# Substitutions in a nanobody against a Zn-ribbon OB-fold protein

The target was a Zn-ribbon domain-containing OB-fold protein from Rhodoligotrophos, and the binder was a nanobody numbered sequentially along its chain.

Target sequence (possibly one domain of the protein): MNVQTAEETAIQSLAGDAIARGSDGRPVLIGGECGHCGGQMFPRAPVCPACMSEDMRPLELPREGIVYAFTTAHVGPAHWHKPFMVGYVDLPNGVRVFSHLRGEGLRIGDTVQLASGELGRDADGMPIMSFVFQPVERA

Starting nanobody: EVQLQASGGGLVQAGGSLRLSCAASRSLEDFLLTGWYRQAPGKQRELVASILVDGIALYPDSVKGRFAISRDNAENTVYLQMNSLKPEDTAVYYCNTLDFDFREFWGQGTQVTVSS

Co-folded model of the target and the binder:
Amino acid sequence: MNVQTAEETAIQSLAGDAIARGSDGRPVLIGGECGHCGGQMFPRAPVCPACMSEDMRPLELPREGIVYAFTTAHVGPAHWHKPFMVGYVDLPNGVRVFSHLRGEGLRIGDTVQLASGELGRDADGMPIMSFVFQPVERA
Amino acid sequence: EVQLQASGGGLVQAGGSLRLSCAASRSLEDFLLTGWYRQAPGKQRELVASILVDGIALYPDSVKGRFAISRDNAENTVYLQMNSLKPEDTAVYYCNTLDFDFREFWGQGTQVTVSS
């Protein structure tokens, strides 16, 4: 049994330390929480944007959320597939994450979950992977 | 390595208007997203408006119809037009950008104060 799947490895290679393995072995986004004012965010800032405290702590984020808004973008890096969907996902803890979004018939208000997705292919034909949010209801 | 300069804040009467500016040190086409946030004392920073690299804008319901985000690519500047201002719009307003690697960059805030 592989402790880390190819999906998890690809997410970590692109997302850096914004993603980790949760206590259940599945990938999770790591946001930030200010130790001074309690502000929560994603991505984690080295200095709190609200109060300028440097006491920024990692915060494991929920894996499911609600689509707040999204759109289709037609411009991006040369090797990314275009067009692509991006938007905001509201997590239950109040953090709003801007992310790639996937899914046929996606609608504002849909429940979505964290996954990996291919953004494009590099010059060597290798997949460029990142985190995405996609519908939880699969046939 | 990205510099953002927010300006245009000030004191205004309720019902008035202000236009905020956020000048970037690089082409706006280098960013996937540019946004405006605000923070009132004792509250968390909240999204006010954002604009994608292709010009599409996104707004929360609290400001929809009153605020408009726009950009001038020639001047590397993003604007927030705020109309029908209310005392509850009083906050420090920040601009930020998100690049295509999801790196986030913040500008310094500009104070907006709306008197009743």
């Amino acid at each position: 049994m592989n402790v880390q799947t190819a999906e998890e490895t690809a997410i970590q290679s692109l997302a850096g330390d914004a993603i980790a393995r949760g206590s259940d072995g599945r990938p999770v986004l790591i946001g930030g929480e200010c130790g001074h004012c309690g502000g929560q965010m994603f991505p984690r800032a080295p200095v709190c944007p609200a109060c300028m405290s440097e006491d920024m702590r990692p915060l494991e984020l929920p894996r499911e959320g609600i689509v707040y808004a999204f759109t289709t973008a037609h411009v991006g890096p040369a090797h990314w597939h275009k067009p692509f969907m991006v938007g905001y996902v509201d997590l239950p803890n109040g953090v709003r994450v801007f992310s790639h979004l996937r899914g046929e018939g996606l609608r504002i208000g849909d429940t979505v979950q964290l996954a990996s997705g291919e953004l494009g292919r590099d010059a060597d034909g290798m997949p460029i992977m990142s985190f995405v949010f996609q519908p939880v209801e699969r046939a | 390595e990205v510099q953002l300069q927010a300006s245009g804040g000030g004191l205004v009467q309720a019902g008035g208007s202000l236009r905020l500016s956020c000048a970037a040190s690089r082409s706006l086409e280098d960013f996937l997203l540019t946004g405006w946030y605000r923070q009132a004392p004792g509250k968390q920073r909240e999204l006010v408006a954002s604009i994608l690299v292709d010009g599409i804008a996104l707004y929360p319901d609290s400001v929809k119809g009153r605020f408009a985000i726009s950009r001038d690519n020639a001047e590397n500047t993003v604007y927030l037009q705020m109309n029908s201002l209310k005392p509850e719009d009083t906050a420090v307003y920040y601009c930020n950008t998100l690049d295509f690697d999801f790196r986030e960059f913040w500008g310094q805030g500009t104070q907006v104060t709306v008197s009743s």

Every structure, contact and ranking below was computed by a structural model rather than measured, so the effects described are plausible but unverified.

## Step 1: I56V

The first substitution exchanged one branched hydrophobic residue for a slightly smaller one in CDR2. In the starting design, the binder's I56 rested against T71 of the target.

By the score, I56V was level with the starting design, which remained the incumbent. V56 kept the contact with T71. The two side chains differ by a single methylene group, and the lost bulk probably mattered little at this spot.

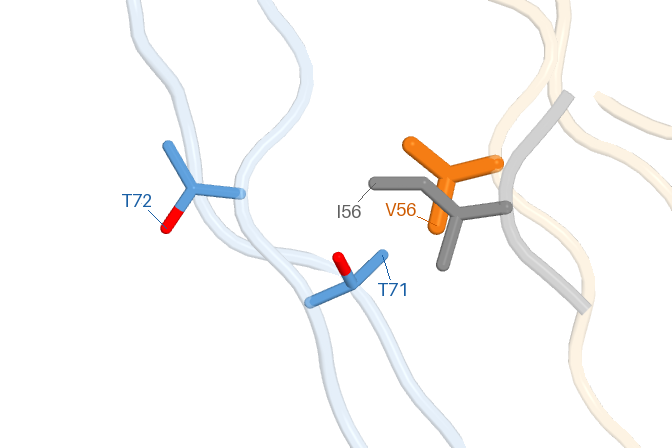
Close-up of I56V, with the old side chain in gray, the new one in orange and the target's T71 and T72 in blue. Only one of the repeated predictions is pictured each time, with dashes for its possible hydrogen bonds; the text counts only contacts that most of the models share.

## Step 2: F100I

F100 sits in CDR3, where its aromatic ring lay against G76, P77 and W80 of the target. The substitution put isoleucine there, which is still hydrophobic but has no ring.

F100I ranked far lower than the incumbent and was not kept. The model gave no binding arrangement it could trust, so the fate of the individual contacts cannot be read. Isoleucine cannot offer a flat aromatic face to a proline and a tryptophan, which may be why it was a poor replacement.

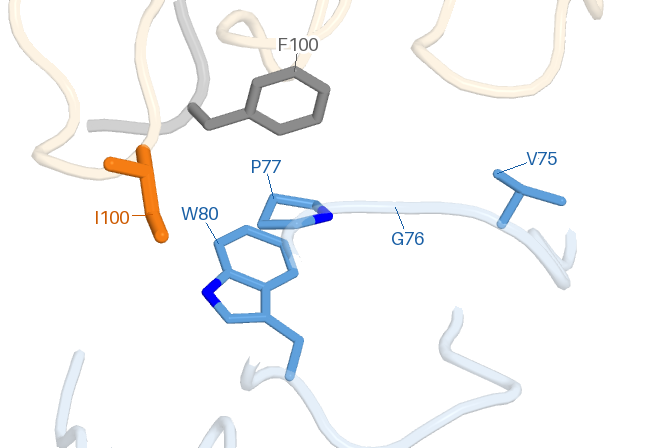
Close-up of F100I beside the target's V75, G76, P77 and W80.

## Step 3: S50I

S50, in CDR2, made a hydrogen bond to the target's Y88. Isoleucine at this position is larger and has no side-chain group able to form such a bond.

The substitution was far inferior by the score, and the incumbent stood. Here too the predicted complex was too uncertain to interpret contact by contact. The added bulk, the lost polarity, or both may have been unwelcome next to Y88.

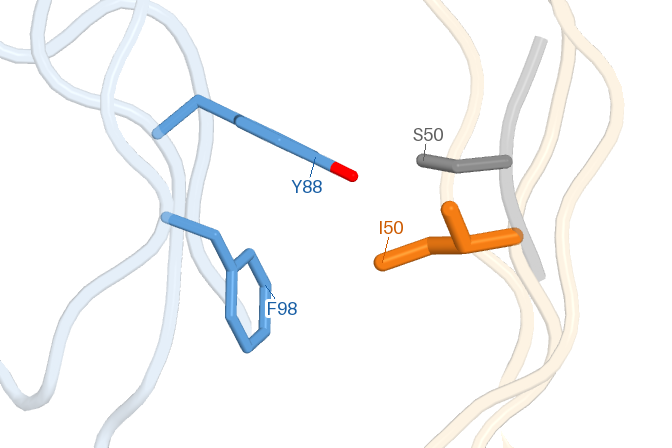
Close-up of S50I beside the target's Y88 and F98.

## Step 4: T34S/L58M

Two substitutions were made together. T34, in CDR1, had no steady contact with the target, and serine is its smaller hydroxyl-bearing relative. L58, in CDR2, lay against the target's Y88, and methionine replaced it with a longer, more flexible hydrophobic chain.

T34S/L58M ranked higher than the incumbent and took its place, so both substitutions were carried forward. S34 still had no steady contact, and M58 still met Y88. The contacts therefore do not explain the gain, and because the two changes were never separated, neither can be credited with it.

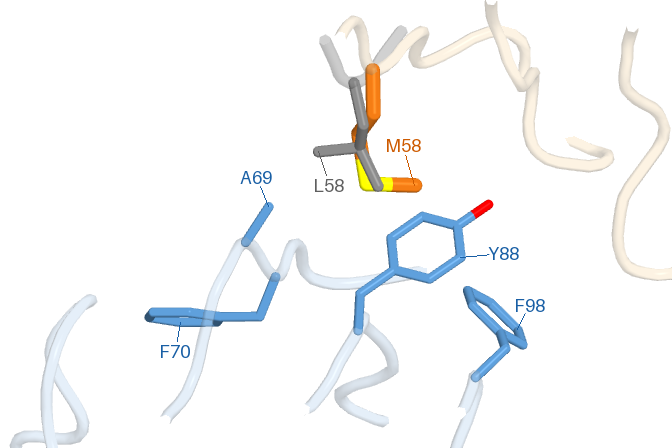
Close-up of L58M beside the target's A69, F70, Y88 and F98.

## Step 5: F100Q

The next substitution returned to F100, which still covered G76, P77 and W80 of the target. Glutamine gave the position a polar, uncharged side chain without a ring.

By the score, F100Q was inferior to the incumbent, and F100 was retained. Q100 still reached P77 and W80 but no longer touched G76. Elsewhere, the binder's L32 gained W80, L52 gained F98, and R45 formed a hydrogen bond to the backbone of P49, while F102 lost S99 and H100. A polar amide is probably a weaker partner than an aromatic ring for this largely nonpolar patch.

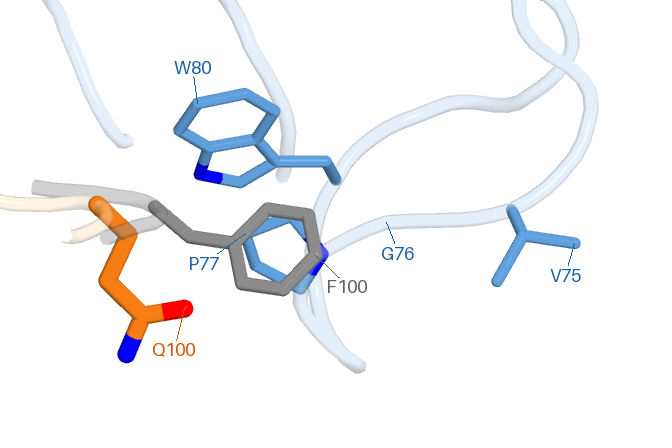
Close-up of F100Q beside the target's V75, G76, P77 and W80.

## Step 6: L33A

L33, in CDR1, pressed its hydrophobic side chain against the target's F98. Alanine kept the nonpolar character but removed most of the bulk.

L33A ranked far lower, leaving the incumbent unchanged. A33 still touched F98, and S50 made an additional contact with Y88, so the list of contacts alone does not account for so large a drop. A likely contributor is the smaller hydrophobic surface that alanine can bury.

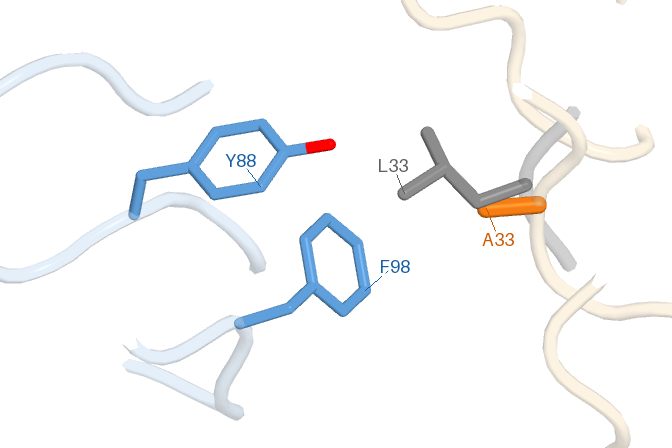
Close-up of L33A beside the target's Y88 and F98.

## Step 7: F100Y

This substitution kept the aromatic ring at position 100 and added a hydroxyl group. The incumbent's F100 was in contact with G76, P77 and W80.

F100Y was inferior by the score, and phenylalanine stayed. Y100 touched the same three target residues, and R45 gained a hydrogen bond to the backbone of P49. The contacts give no reason for the lower rank; one possibility is that the extra polar group was poorly accommodated in nonpolar surroundings.

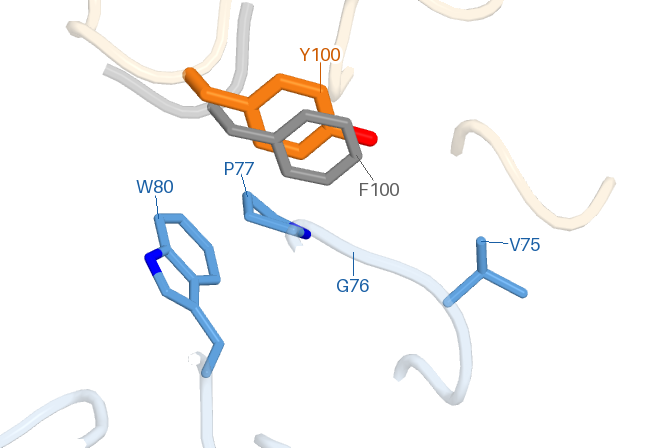
Close-up of F100Y beside the target's V75, G76, P77 and W80.

## Step 8: L33P

At position 33 in CDR1, where leucine met the target's F98, the replacement was now proline, a compact and conformationally rigid residue.

The incumbent held, as L33P ranked lower. P33 kept its contact with F98, and there were gains nearby: S50 touched Y88, L52 touched F98 and M58 touched A69. These additions did not translate into a better prediction. As with alanine, proline has less hydrophobic bulk than leucine, which may have counted against it.

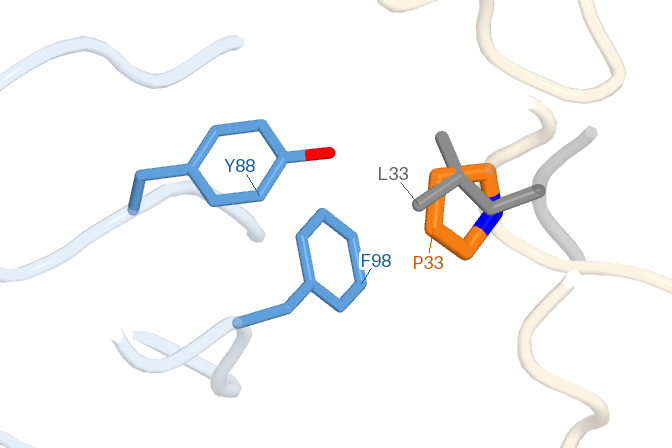
Close-up of L33P beside the target's Y88 and F98.

## Step 9: L33W/L98Y

Two leucines that both met the target's F98 were replaced at once: L33 in CDR1 by tryptophan, and L98 in CDR3 by tyrosine. Both newcomers are larger and aromatic.

The pair was far inferior to the incumbent by the score, and neither substitution was kept. No reliable placement emerged for either new side chain. Two bulky rings may have been too much to fit around F98, but the result does not show which one did the harm.

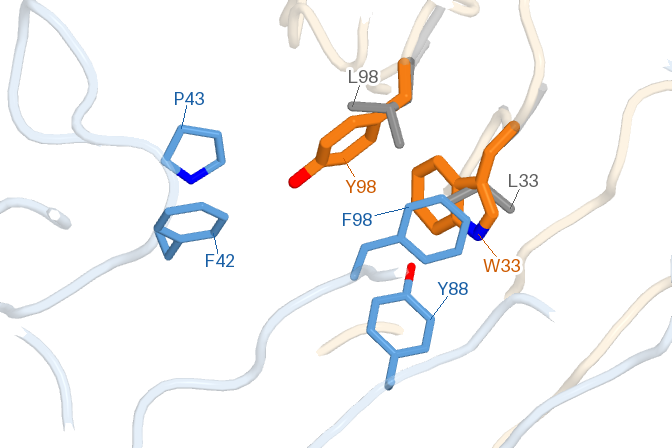
Close-up of L33W/L98Y beside the target's F42, P43, Y88 and F98.

## Step 10: S50Q

S50 in CDR2, hydrogen-bonded to the target's Y88, was replaced by glutamine. That side chain is also polar and capable of hydrogen bonding, but it is considerably longer.

S50Q ranked far lower than the incumbent, so serine remained. The model could not place the complex with confidence. Since glutamine retains hydrogen-bonding ability, its size is the likelier problem, which would also fit the earlier result with isoleucine.

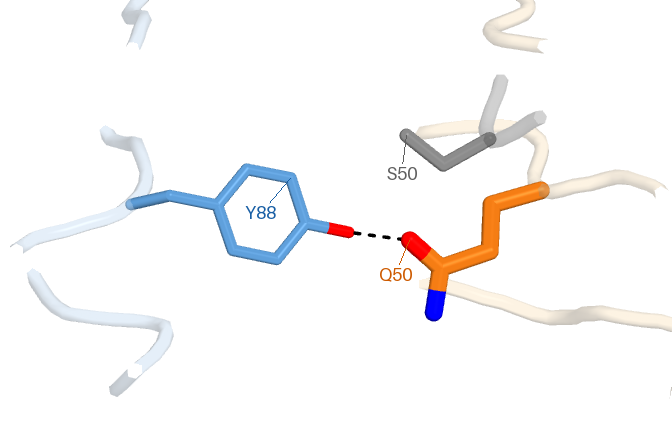
Close-up of S50Q beside the target's Y88.

## Step 11: L98K

L98 in CDR3 lay against the target's F98. Lysine replaced this nonpolar side chain with a long one carrying a positive charge.

Against the incumbent, L98K was far inferior by the score and was dropped. The prediction offered no dependable view of K98 at the interface. Burying a charge against the hydrophobic face of a phenylalanine is generally costly, and that is the probable reason.

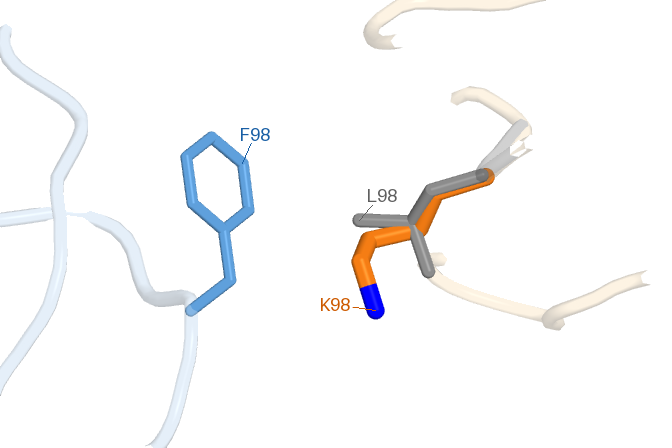
Close-up of L98K beside the target's F98.

## Step 12: D54N

D54, in CDR2, formed a hydrogen bond to the backbone of the target's H74 and also touched V75. Asparagine is almost the same size but has no negative charge.

Small as the change was, D54N ranked far lower, and the incumbent kept its aspartate. N54 was left in contact with A73 only, without the hydrogen bond to H74 or the contact with V75. With size nearly constant, the missing charge is the likeliest cause.

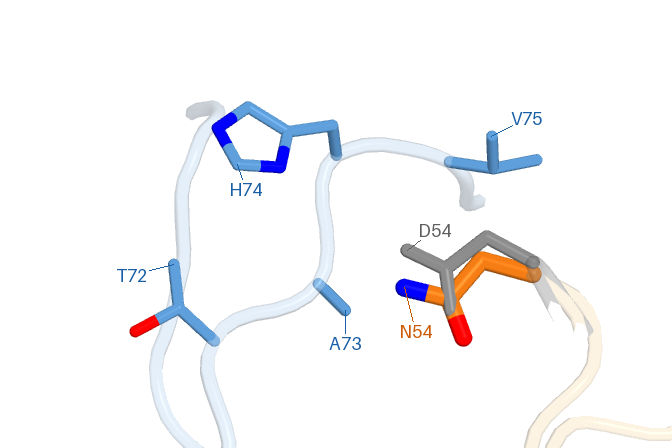
Close-up of D54N beside the target's T72, A73, H74 and V75.

## Step 13: E104A

E104, in CDR3, placed a charged side chain against the target's P43. Alanine is small, uncharged and nonpolar.

E104A was superior by the score and became the incumbent, joining T34S and L58M. A104 still touched P43, and L98 now reached P43 while the binder's W106 reached P49. In exchange, Q39 lost A50 and L52 lost T71. Removing a charge that had only a proline to face may have helped.

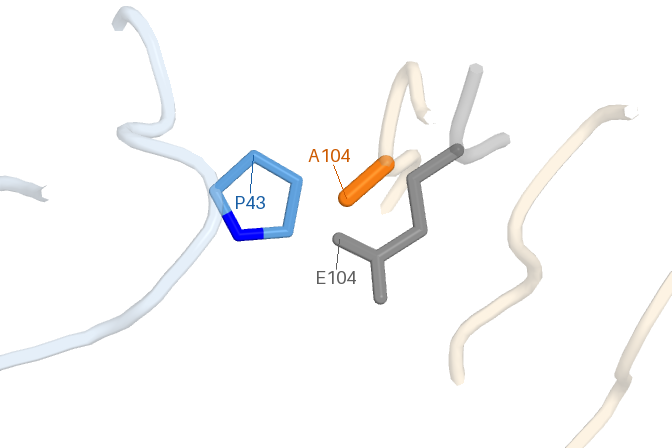
Close-up of E104A beside the target's P43.

## Step 14: L33Y/S50R

Two positions changed together. L33 in CDR1, in contact with the target's F98, became tyrosine, and S50 in CDR2, hydrogen-bonded to Y88, became arginine. Both replacements are larger, and arginine adds a positive charge.

The double substitution ranked far below the incumbent, and both original residues stayed. Neither new side chain had a trustworthy position in the model. Excess bulk is a reasonable suspicion, although the separate contributions remain unknown.

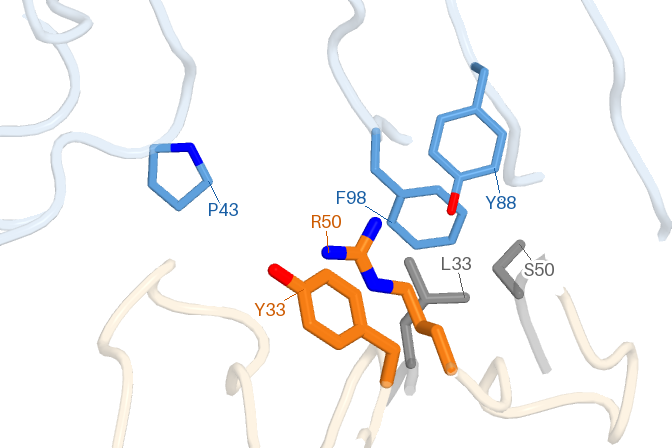
Close-up of L33Y/S50R beside the target's P43, Y88 and F98.

## Step 15: L52I

L52, in CDR2, touched V86 and F98 of the target. Isoleucine has the same atoms and is equally nonpolar, but it branches closer to the backbone.

L52I ranked higher than the incumbent and replaced it. I52 kept F98, gave up V86, and gained T71 and A73. S50 also made a further contact with Y88, and D54 touched H74. The different shape of isoleucine probably suited this surface better, since size and polarity were unchanged.

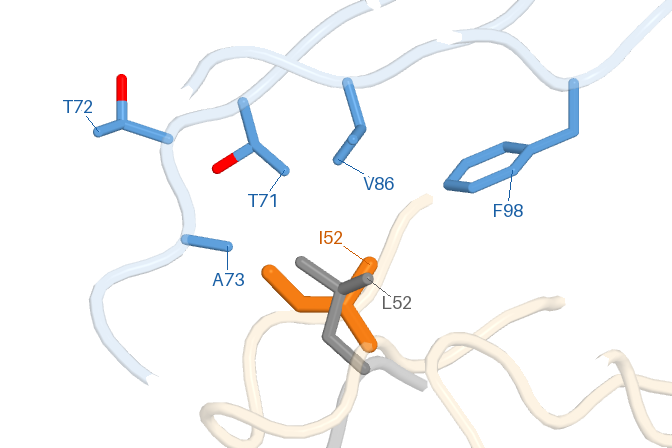
Close-up of L52I beside the target's T71, T72, A73, V86 and F98.

## The final design

The best design carried T34S, L58M, E104A and L52I, and it ranked far higher than the starting nanobody. Its interface was predicted with confidence.

Final nanobody: EVQLQASGGGLVQAGGSLRLSCAASRSLEDFLLSGWYRQAPGKQRELVASIIVDGIAMYPDSVKGRFAISRDNAENTVYLQMNSLKPEDTAVYYCNTLDFDFRAFWGQGTQVTVSS

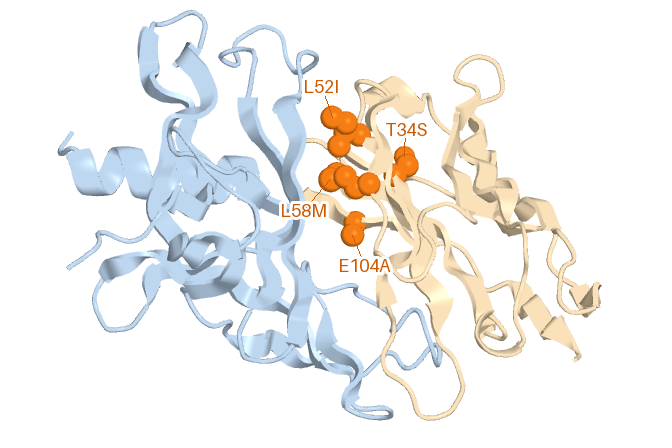
The whole final complex, with the target in pale blue, the binder in pale orange and the side chains that differ from the start shown as orange spheres.

## What this target wants from a binder

The predictions favored a largely hydrophobic interface with a few exacting polar positions. Around the target's F98, leucine was best at position 33: alanine and proline both ranked lower, while tryptophan and tyrosine failed only in combination with other changes. Leucine was also preferred at position 98, where lysine did badly; tyrosine there was tested only alongside L33W. At position 52, isoleucine outranked leucine.

Against G76, P77 and W80, position 100 called for phenylalanine. Isoleucine, glutamine and tyrosine all fell short, so neither hydrophobicity nor an aromatic ring was enough alone.

Two CDR2 positions needed polar residues. Serine at 50, beside Y88, outranked isoleucine and glutamine, which argues for a small side chain; arginine was tried only with L33Y. Aspartate at 54, near H74 and V75, was much preferred to asparagine, so its charge appears worth keeping.

Near P43, alanine at 104 was favored over glutamate. Position 56 accepted isoleucine or valine equally, and the benefit of T34S/L58M belongs to the pair. The changes to avoid are therefore bulk at position 50, a positive charge at 98, loss of the charge at 54, and any of the tested replacements for F100.